# Nanobody substitutions at the interface with ribosomal protein uS17

The target is bacterial small ribosomal subunit protein uS17.

Target sequence: MSETETAGATTAARERGKRKTRIGLVSSDKMDKTAVVEVTTLKQHPLYGRTVKRTTKFKAHDENNECGVGDTVEIMECRPLSREKRWRLVRIVEKAK

Starting nanobody, numbered sequentially along the chain: QVQLVESGGGLVQPGGSLRLSCAASGFALRKYLVNWYRQVPGQGLEWVTSINTRGNTYYADSVKGRFTVSRDNPKSTVSLQMNSLKPEDTGVYYCMALGNRYYSSVHWGQGTQVTVSS

Modelled complex:
């Protein structure tokens, strides 16, 4: 299996199975072409093995400025677009009112 | 009082099927987008599928065509039909209800184990 096949026209198809996808809420859209997405996950507590909630903010590329605060979105890992932007908007799964 | 409970997990051979259920009490599930995630041993959580408040469904590429999510709002349940199961589908499956207000209102279940093995 080759990880270097990303250079061809099939890069997205080969990497979709390896790239992480998150569902989260847009908390900020003040930056051009960038949305801040809050993602809540579960993490196992190191002492007792109990599961705890963790919320992380990701900067996602939104080329067309499609999403707004309160939208629920699907984001996917991508090549770094900037220092902080390693995610991109795939789609809006629930629009805010 | 607020509770999400998953059920339907178990041991199944490769190629088999399972149907998971996620039942809500103490809140109106119809107002929430519902996600299914799975925890694979030694790895982080993986998003599996979502069903939004309008009934539109979304799937990870790894399960597309094999898994079907549905909701029954009168019964406050969401179901995940899993077909053509593979060993890599093994994990603890969690349902999660996500609100879409200014800050997320988030409810997680405790998880149900799915094991796909010969």
């Amino acid at each position: 299996m080759s990880e270097t096949e990303t250079a061809g026209a099939t890069t997205a198809a080969r990497e979709r199975g390896k790239r992480k996808t998150r569902i989260g809420l847009v908390s900020s859209d003040k930056m051009d072409k960038t949305a801040v997405v809050e993602v809540t996950t579960l993490k196992q507590h190191p002492l007792y093995g109990r599961t705890v909630k963790r919320t992380t903010k990701f900067k996602a590329h939104d080329e067309n400025n499609e999403c707004g605060v309160g939208d629920t979105v699907e984001i996917m890992e991508c090549r770094p677009l900037s220092r902080e932007k390693r995610w991109r908007l795939v789609r809006i799964v629930e629009k805010a009112k | 009082q607020v509770q999400l409970v998953e059920s339907g997990g178990g041991l199944v051979q490769p190629g088999g099927s399972l149907r998971l259920s996620c039942a809500a009490s103490g809140f109106a599930l119809r107002k929430y987008l519902v996600n299914w995630y799975r925890q694979v041993p030694g790895q982080g959580l993986e998003w599996v599928t979502s069903i939004n408040t309008r009934g539109n469904t979304y799937y990870a590429d790894s399960v597309k065509g094999r898994f079907t999510v549905s909701r029954d709002n009168p019964k406050s349940t969401v179901s995940l039909q899993m077909n053509s199961l593979k060993p890599e589908d093994t994990g603890v499956y969690y349902c999660m209800a996500l609100g879409n207000r200014y800050y997320s209102s988030v409810h997680w279940g405790q998880g149900t184990q799915v094991t796909v093995s010969s």

The structures here are computed models, so every effect on binding is a prediction, not a measurement.

## CDR1, CDR2 and the target's C-terminal strand

For L33V, the model expects binding to rise. Leu33 in the binder's CDR1 rests against target Thr72 and Val93, and valine keeps both while adding Glu94. Elsewhere, binder Tyr37 gains a hydrogen bond to the backbone of target Ile23, and binder Asn52 and Leu98 gain contact with target Val93 and Ile23, respectively. The shorter side chain may let the surfaces settle closer. This variant becomes the best design so far.

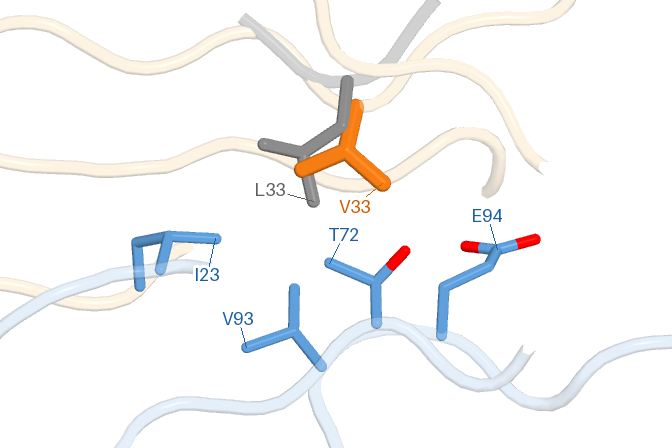
L33V with target Ile23, Thr72, Val93 and Glu94, showing the old side chain in gray, the new one in orange and target residues in blue. These views use one predicted model apiece and draw its polar contacts as dashes; a bond that most other predictions lack is treated as absent in the text.

The predicted effect of N52R on binding is strongly negative. Asn52 in CDR2 hydrogen-bonds to the backbone of target Val93 and lies against Val93 and Glu94. With arginine, the model cannot place the binder reliably. Although the charge might seem to suit Glu94, the long side chain probably cannot reproduce that close backbone bond.

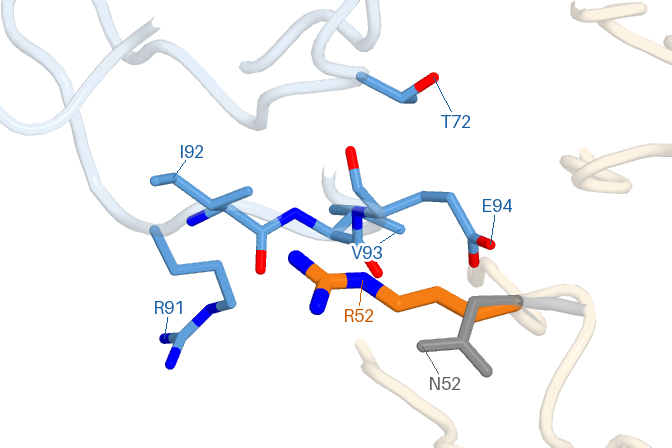
N52R laid onto the earlier pose, near target Thr72, Arg91, Val93 and Glu94.

For binding to the target, T53K with Y58L, N100T and R101F is predicted to be highly detrimental. No dependable complex emerges. Binder Thr53 normally hydrogen-bonds to target Glu94 through both backbone and side chain, while Tyr58 covers target Arg91 and Val93. Binder Asn100 only grazes target Leu25 and Gly70, as Arg101 does Val69. Losing the hydroxyl or the ring could matter, but the four effects cannot be separated.

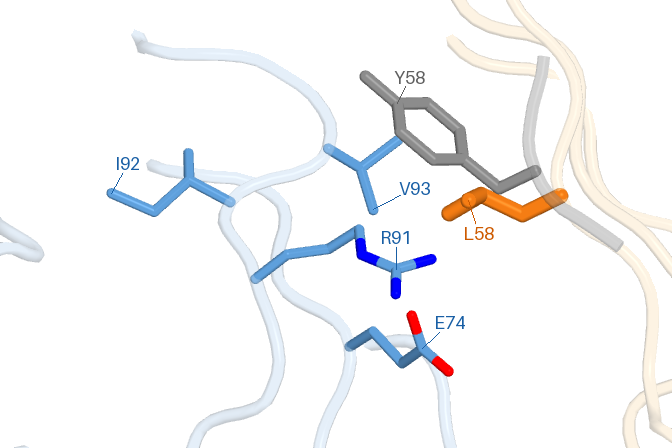
Y58L with target Glu74, Arg91, Ile92 and Val93.

N52H, T53D, R54H and M96L together get a computed call of much worse. The binding mode becomes uncertain. Binder residues 52 and 53 supply the CDR2 hydrogen bonds, whereas Arg54 only brushes target Glu94, and Met96 brushes Ile23 and Thr40. Aspartate beside Glu94 could bring charge repulsion, though it is not tested alone.

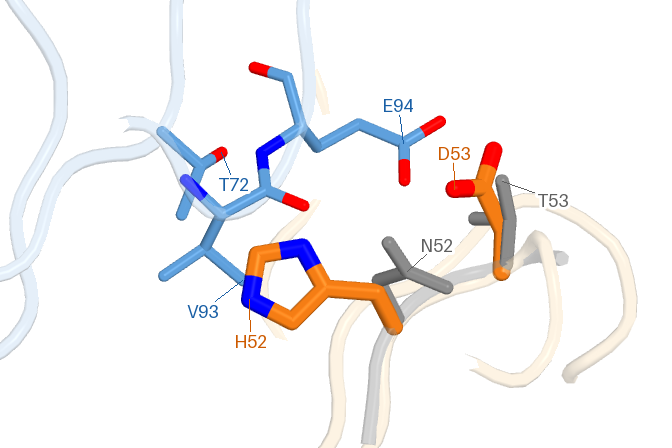
N52H and T53D laid onto the earlier pose, with target Thr72, Val93 and Glu94.

## The CDR3 loop and the neighboring CDRs

With G99S, predicted binding is essentially unaffected. Glycine and serine at this CDR3 position both just skim target Leu25, so there seems to be room for a small side chain. Binder Leu98 loses contact with target Ile23 at no evident cost. The best design so far keeps Gly99.

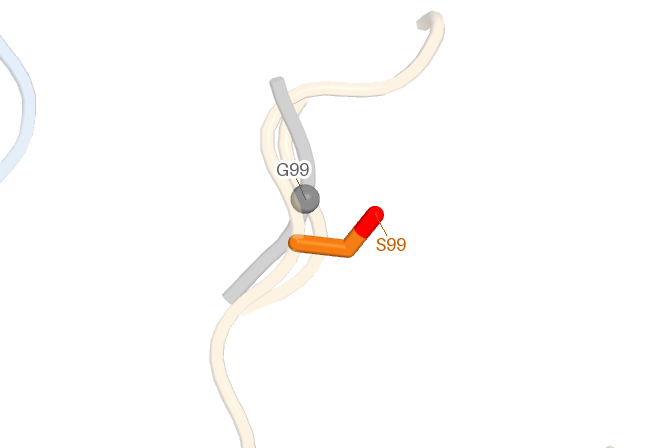
G99S, with no target residue close enough to be drawn.

For N35D, T53L, Y58Q and R101K combined, the model expects binding to fall sharply. It settles on no reliable arrangement. The set puts a charge where binder Asn35 meets hydrophobic target Ile23, removes the hydroxyl facing target Glu94, takes the ring off target Arg91 and Val93, and alters the residue near target Val69. Any of these could contribute.

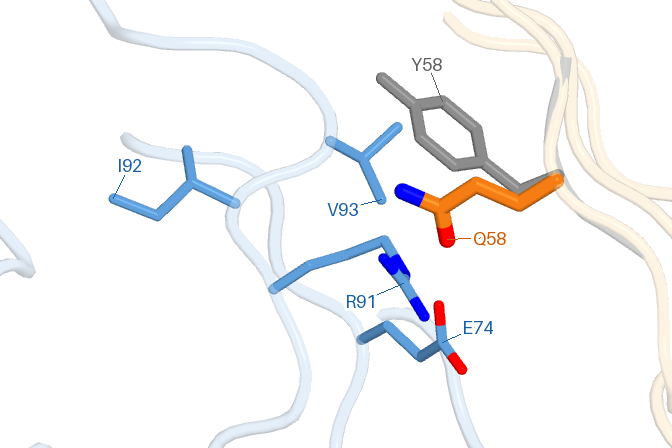
Y58Q laid onto the earlier pose, with target Glu74, Arg91, Ile92 and Val93.

The computed effect of R101V on binding is strongly negative. Binder Arg101 makes only glancing contact with target Val69, yet valine leaves the model unsure where the nanobody sits. So faint a contact does not explain the loss.

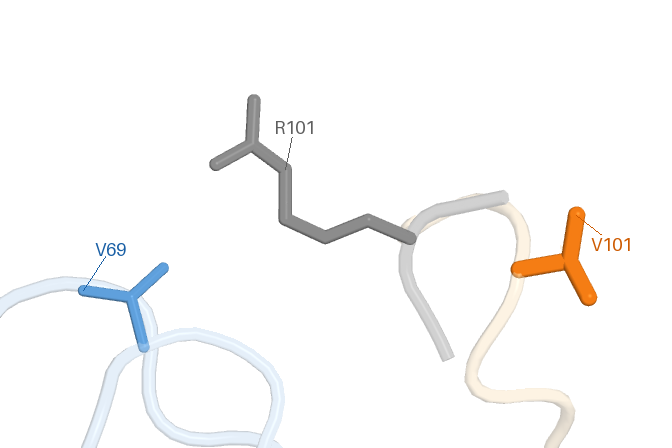
R101V laid onto the earlier pose, near target Val69.

For binding to the target, Y102G is predicted to be neutral. Binder Tyr102 has no persistent partner, and glycine only brushes target Leu25 and Glu38, while framework Leu45 picks up contact with target Leu42. The ring appears dispensable, but the best design so far is unchanged.

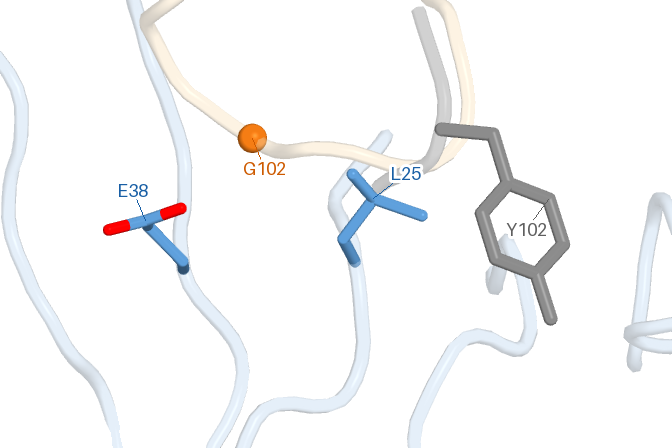
Y102G near target Leu25 and Glu38, with the old binder laid onto the new pose.

R101I gets a modeled call of much worse. The faint contact with target Val69 disappears, and isoleucine finds no steady replacement. Both valine and isoleucine are hydrophobic and branched near the backbone, so arginine may matter through its charge or its effect on loop shape. The contacts cannot tell us which.

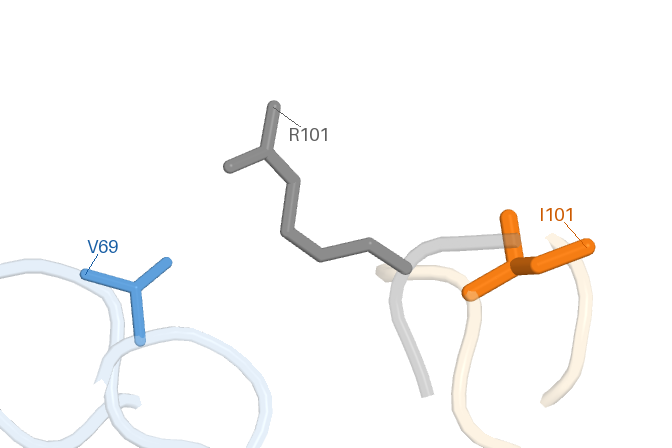
R101I near target Val69.

With Y103H, expected binding stays about the same. Neither ring at this CDR3 position engages the target consistently, which probably explains the tolerance. Tyr103 stays.

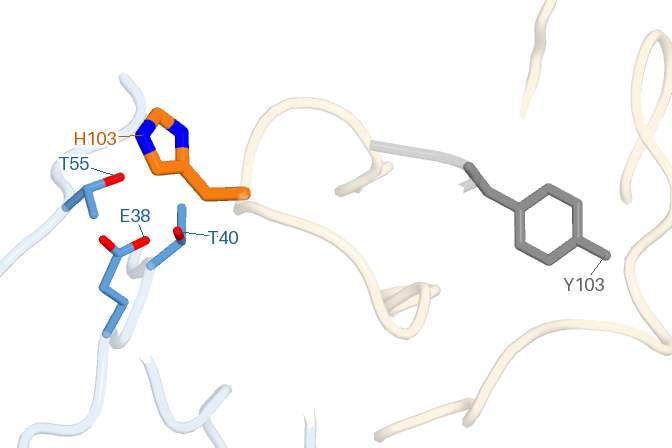
Y103H near target Glu38, Thr40 and Thr55, with the old binder laid onto the new pose.

For N56R, L98I, G99S and Y102G together, the model expects binding to rise. Binder Ile98 keeps leucine's contacts with target Gly24 and Leu25 but gives up Ile23. Ser99 still skims Leu25, and positions 56 and 102 have no steady partner before or after. The gain appears at unchanged binder Asn100, which now lies against target Gly70 and hydrogen-bonds to its backbone.

A subtly reshaped CDR3 could account for this. G99S and Y102G are each neutral alone and the other two are never isolated, so no single substitution earns the credit. All four carry forward in the new best design so far.

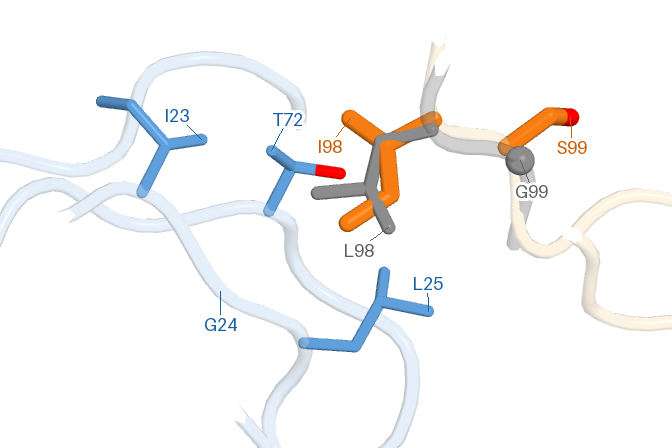
L98I and G99S with target Ile23, Gly24, Leu25 and Thr72.

## The face over target Ile23, Arg91 and Val93

The predicted effect of V33F on binding is strongly negative. Binder Val33 fits against target Thr72, Val93 and Glu94, whereas phenylalanine yields no trustworthy complex. With valine ahead of leucine and phenylalanine far behind, this site seems short of space.

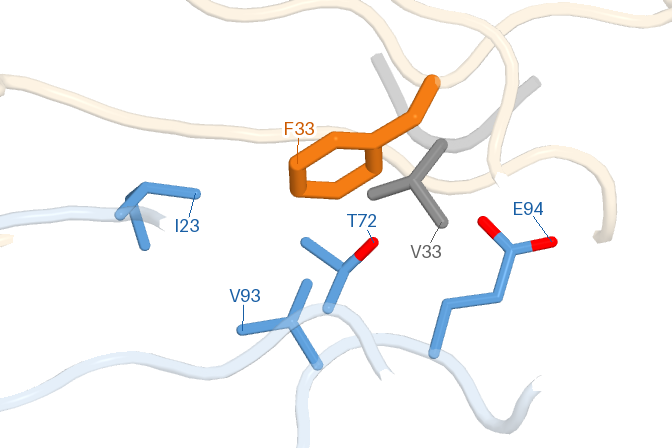
V33F with target Ile23, Thr72, Val93 and Glu94.

For binding to the target, S50E with N52Q, Y58V and S104N is expected to be highly detrimental. The binder's placement becomes unreliable. Glutamate brings a charge where binder Ser50 grazes target Ile23, glutamine lengthens the amide bonded to target Val93, and valine removes the ring over target Arg91 and Val93. Binder Ser104 has no steady contact to lose in this design. The CDR2 changes are plausible causes, but none is isolated.

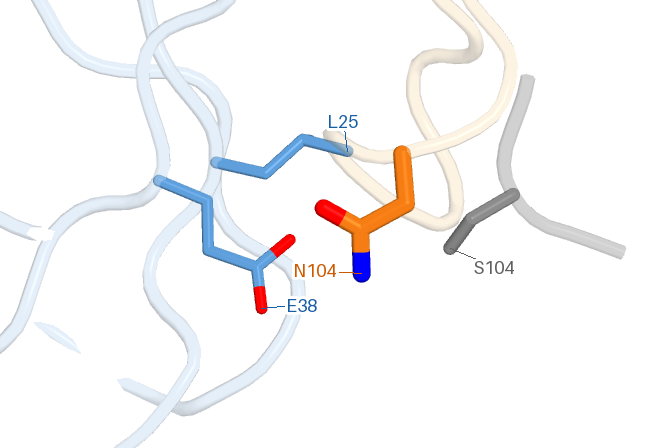
S104N laid onto the earlier pose, near target Leu25 and Glu38.

S50A, T53S, Y58F and N100V together get a predicted call of worse. Binder Ala50 loses the light touch on target Ile23. Ser53 preserves both hydrogen bonds to target Glu94 but lacks threonine's snug contact, and Phe58 still covers target Arg91 and Val93. Val100, with no side-chain amide, loses the bond to target Gly70 and leans on Glu94 instead. The losses at binder positions 53 and 100 are reasonable suspects.

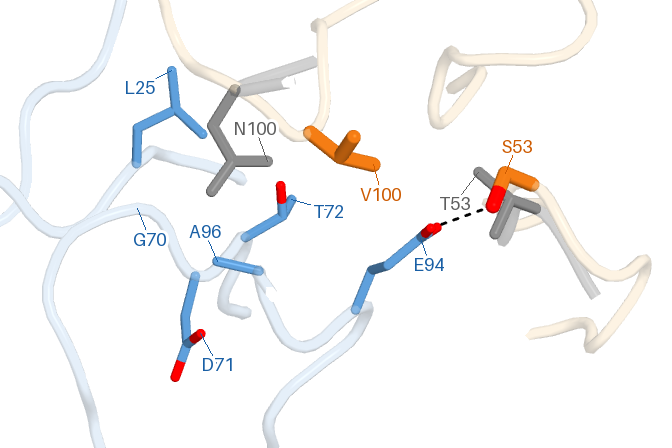
N100V and T53S with target Leu25, Gly70, Thr72 and Glu94.

With Y58F alone, predicted binding is about unchanged. Phenylalanine meets target Arg91 and Val93 just as tyrosine does, suggesting that the hydroxyl adds little and that the previous variant's decline involves its other substitutions. Tyr58 is retained.

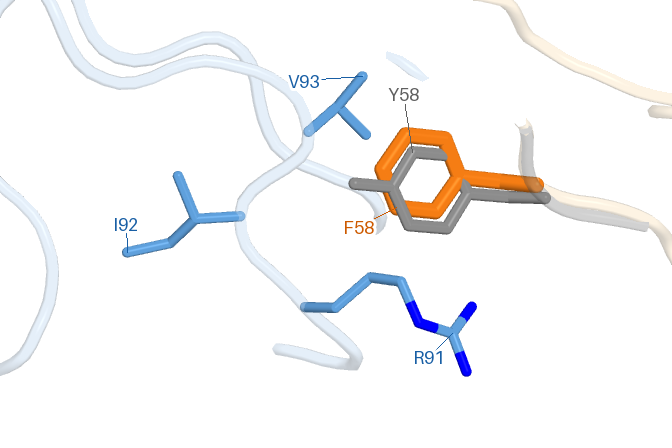
Y58F with target Arg91, Ile92 and Val93.

For N35Y, N52Q, Y58I and V106R combined, the model expects binding to fall steeply. It finds no convincing way to seat the binder. Tyrosine adds bulk against target Ile23, and arginine replaces a compact valine against target Thr40. The amide bonded to target Val93 is again lengthened, and the ring over Arg91 again removed. Crowding is plausible, but the cause remains unresolved.

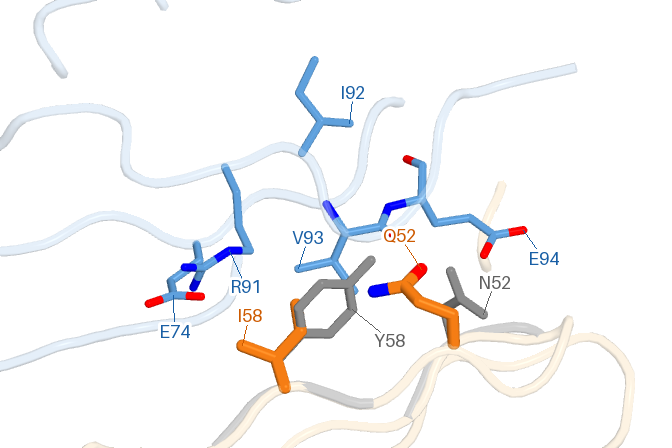
Y58I and N52Q laid onto the earlier pose, with target Glu74, Arg91, Val93 and Glu94.

The modeled effect of N35L on binding is strongly negative. Leucine touches target Ile23 just as asparagine does, while binder Ile98 loses contact with target Gly24. That small change hardly explains the drop. Asn35 may help support the nearby CDR3, so a hydrophobic partner does not automatically call for a hydrophobic residue.

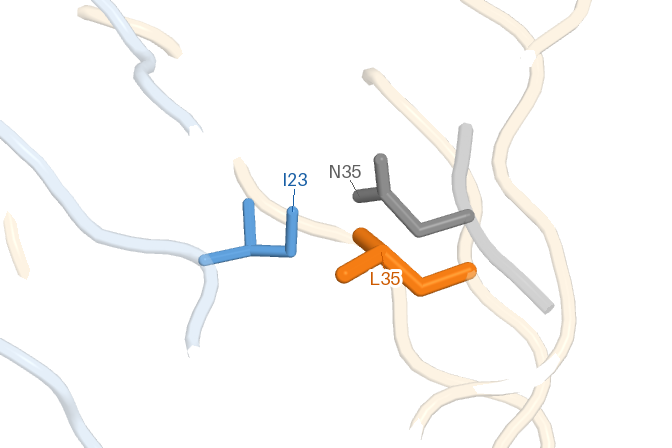
N35L with target Ile23.

## What the uS17 surface asks of a binder

The best design overall carries L33V, N56R, L98I, G99S and Y102G. It has a confidently modeled interface and is predicted to bind far better than the starting nanobody.

Final sequence: QVQLVESGGGLVQPGGSLRLSCAASGFALRKYVVNWYRQVPGQGLEWVTSINTRGRTYYADSVKGRFTVSRDNPKSTVSLQMNSLKPEDTGVYYCMAISNRGYSSVHWGQGTQVTVSS

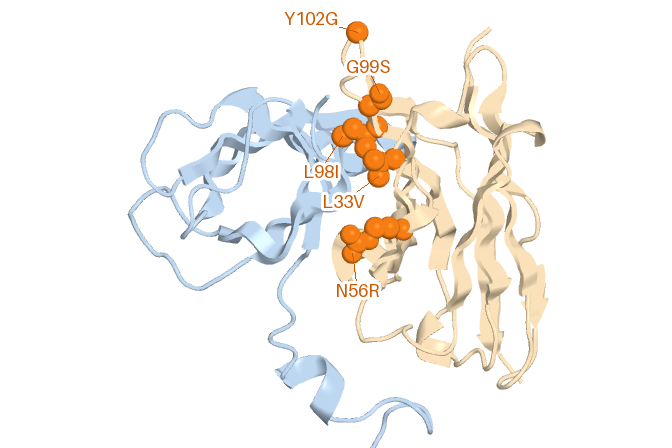
The final complex, with the target in pale blue, the binder in pale orange and side chains that differ from the start as orange spheres.

Along the target's Arg91 to Glu94 stretch, the predictions favor compact valine at binder position 33, Asn52 bonding to the Val93 backbone, and Thr53 bonding to Glu94. Either tyrosine or phenylalanine serves at 58, though nonaromatic replacements appear only in combinations.

Around target Ile23 to Leu25, they favor keeping binder Asn35, with an aliphatic residue at 98 and Asn100 reaching the nearby Gly70 backbone. Binder positions 99, 102 and 103 tolerate the single changes tried.

The binder's framework also carries much of the modeled interface, although it is never varied. Tyr37 and Leu45 hydrogen-bond to target Ile23 and Arg22, respectively, and Trp47 covers target Thr21, Ile23 and Glu74. Binder Tyr94 and Trp108, with CDR3 Val106, meet the target's Thr40 to Leu42 strand.

The predictions argue against a bulky ring at binder position 33, arginine at 52, leucine at 35, and valine or isoleucine in place of Arg101, however lightly that arginine touches the target.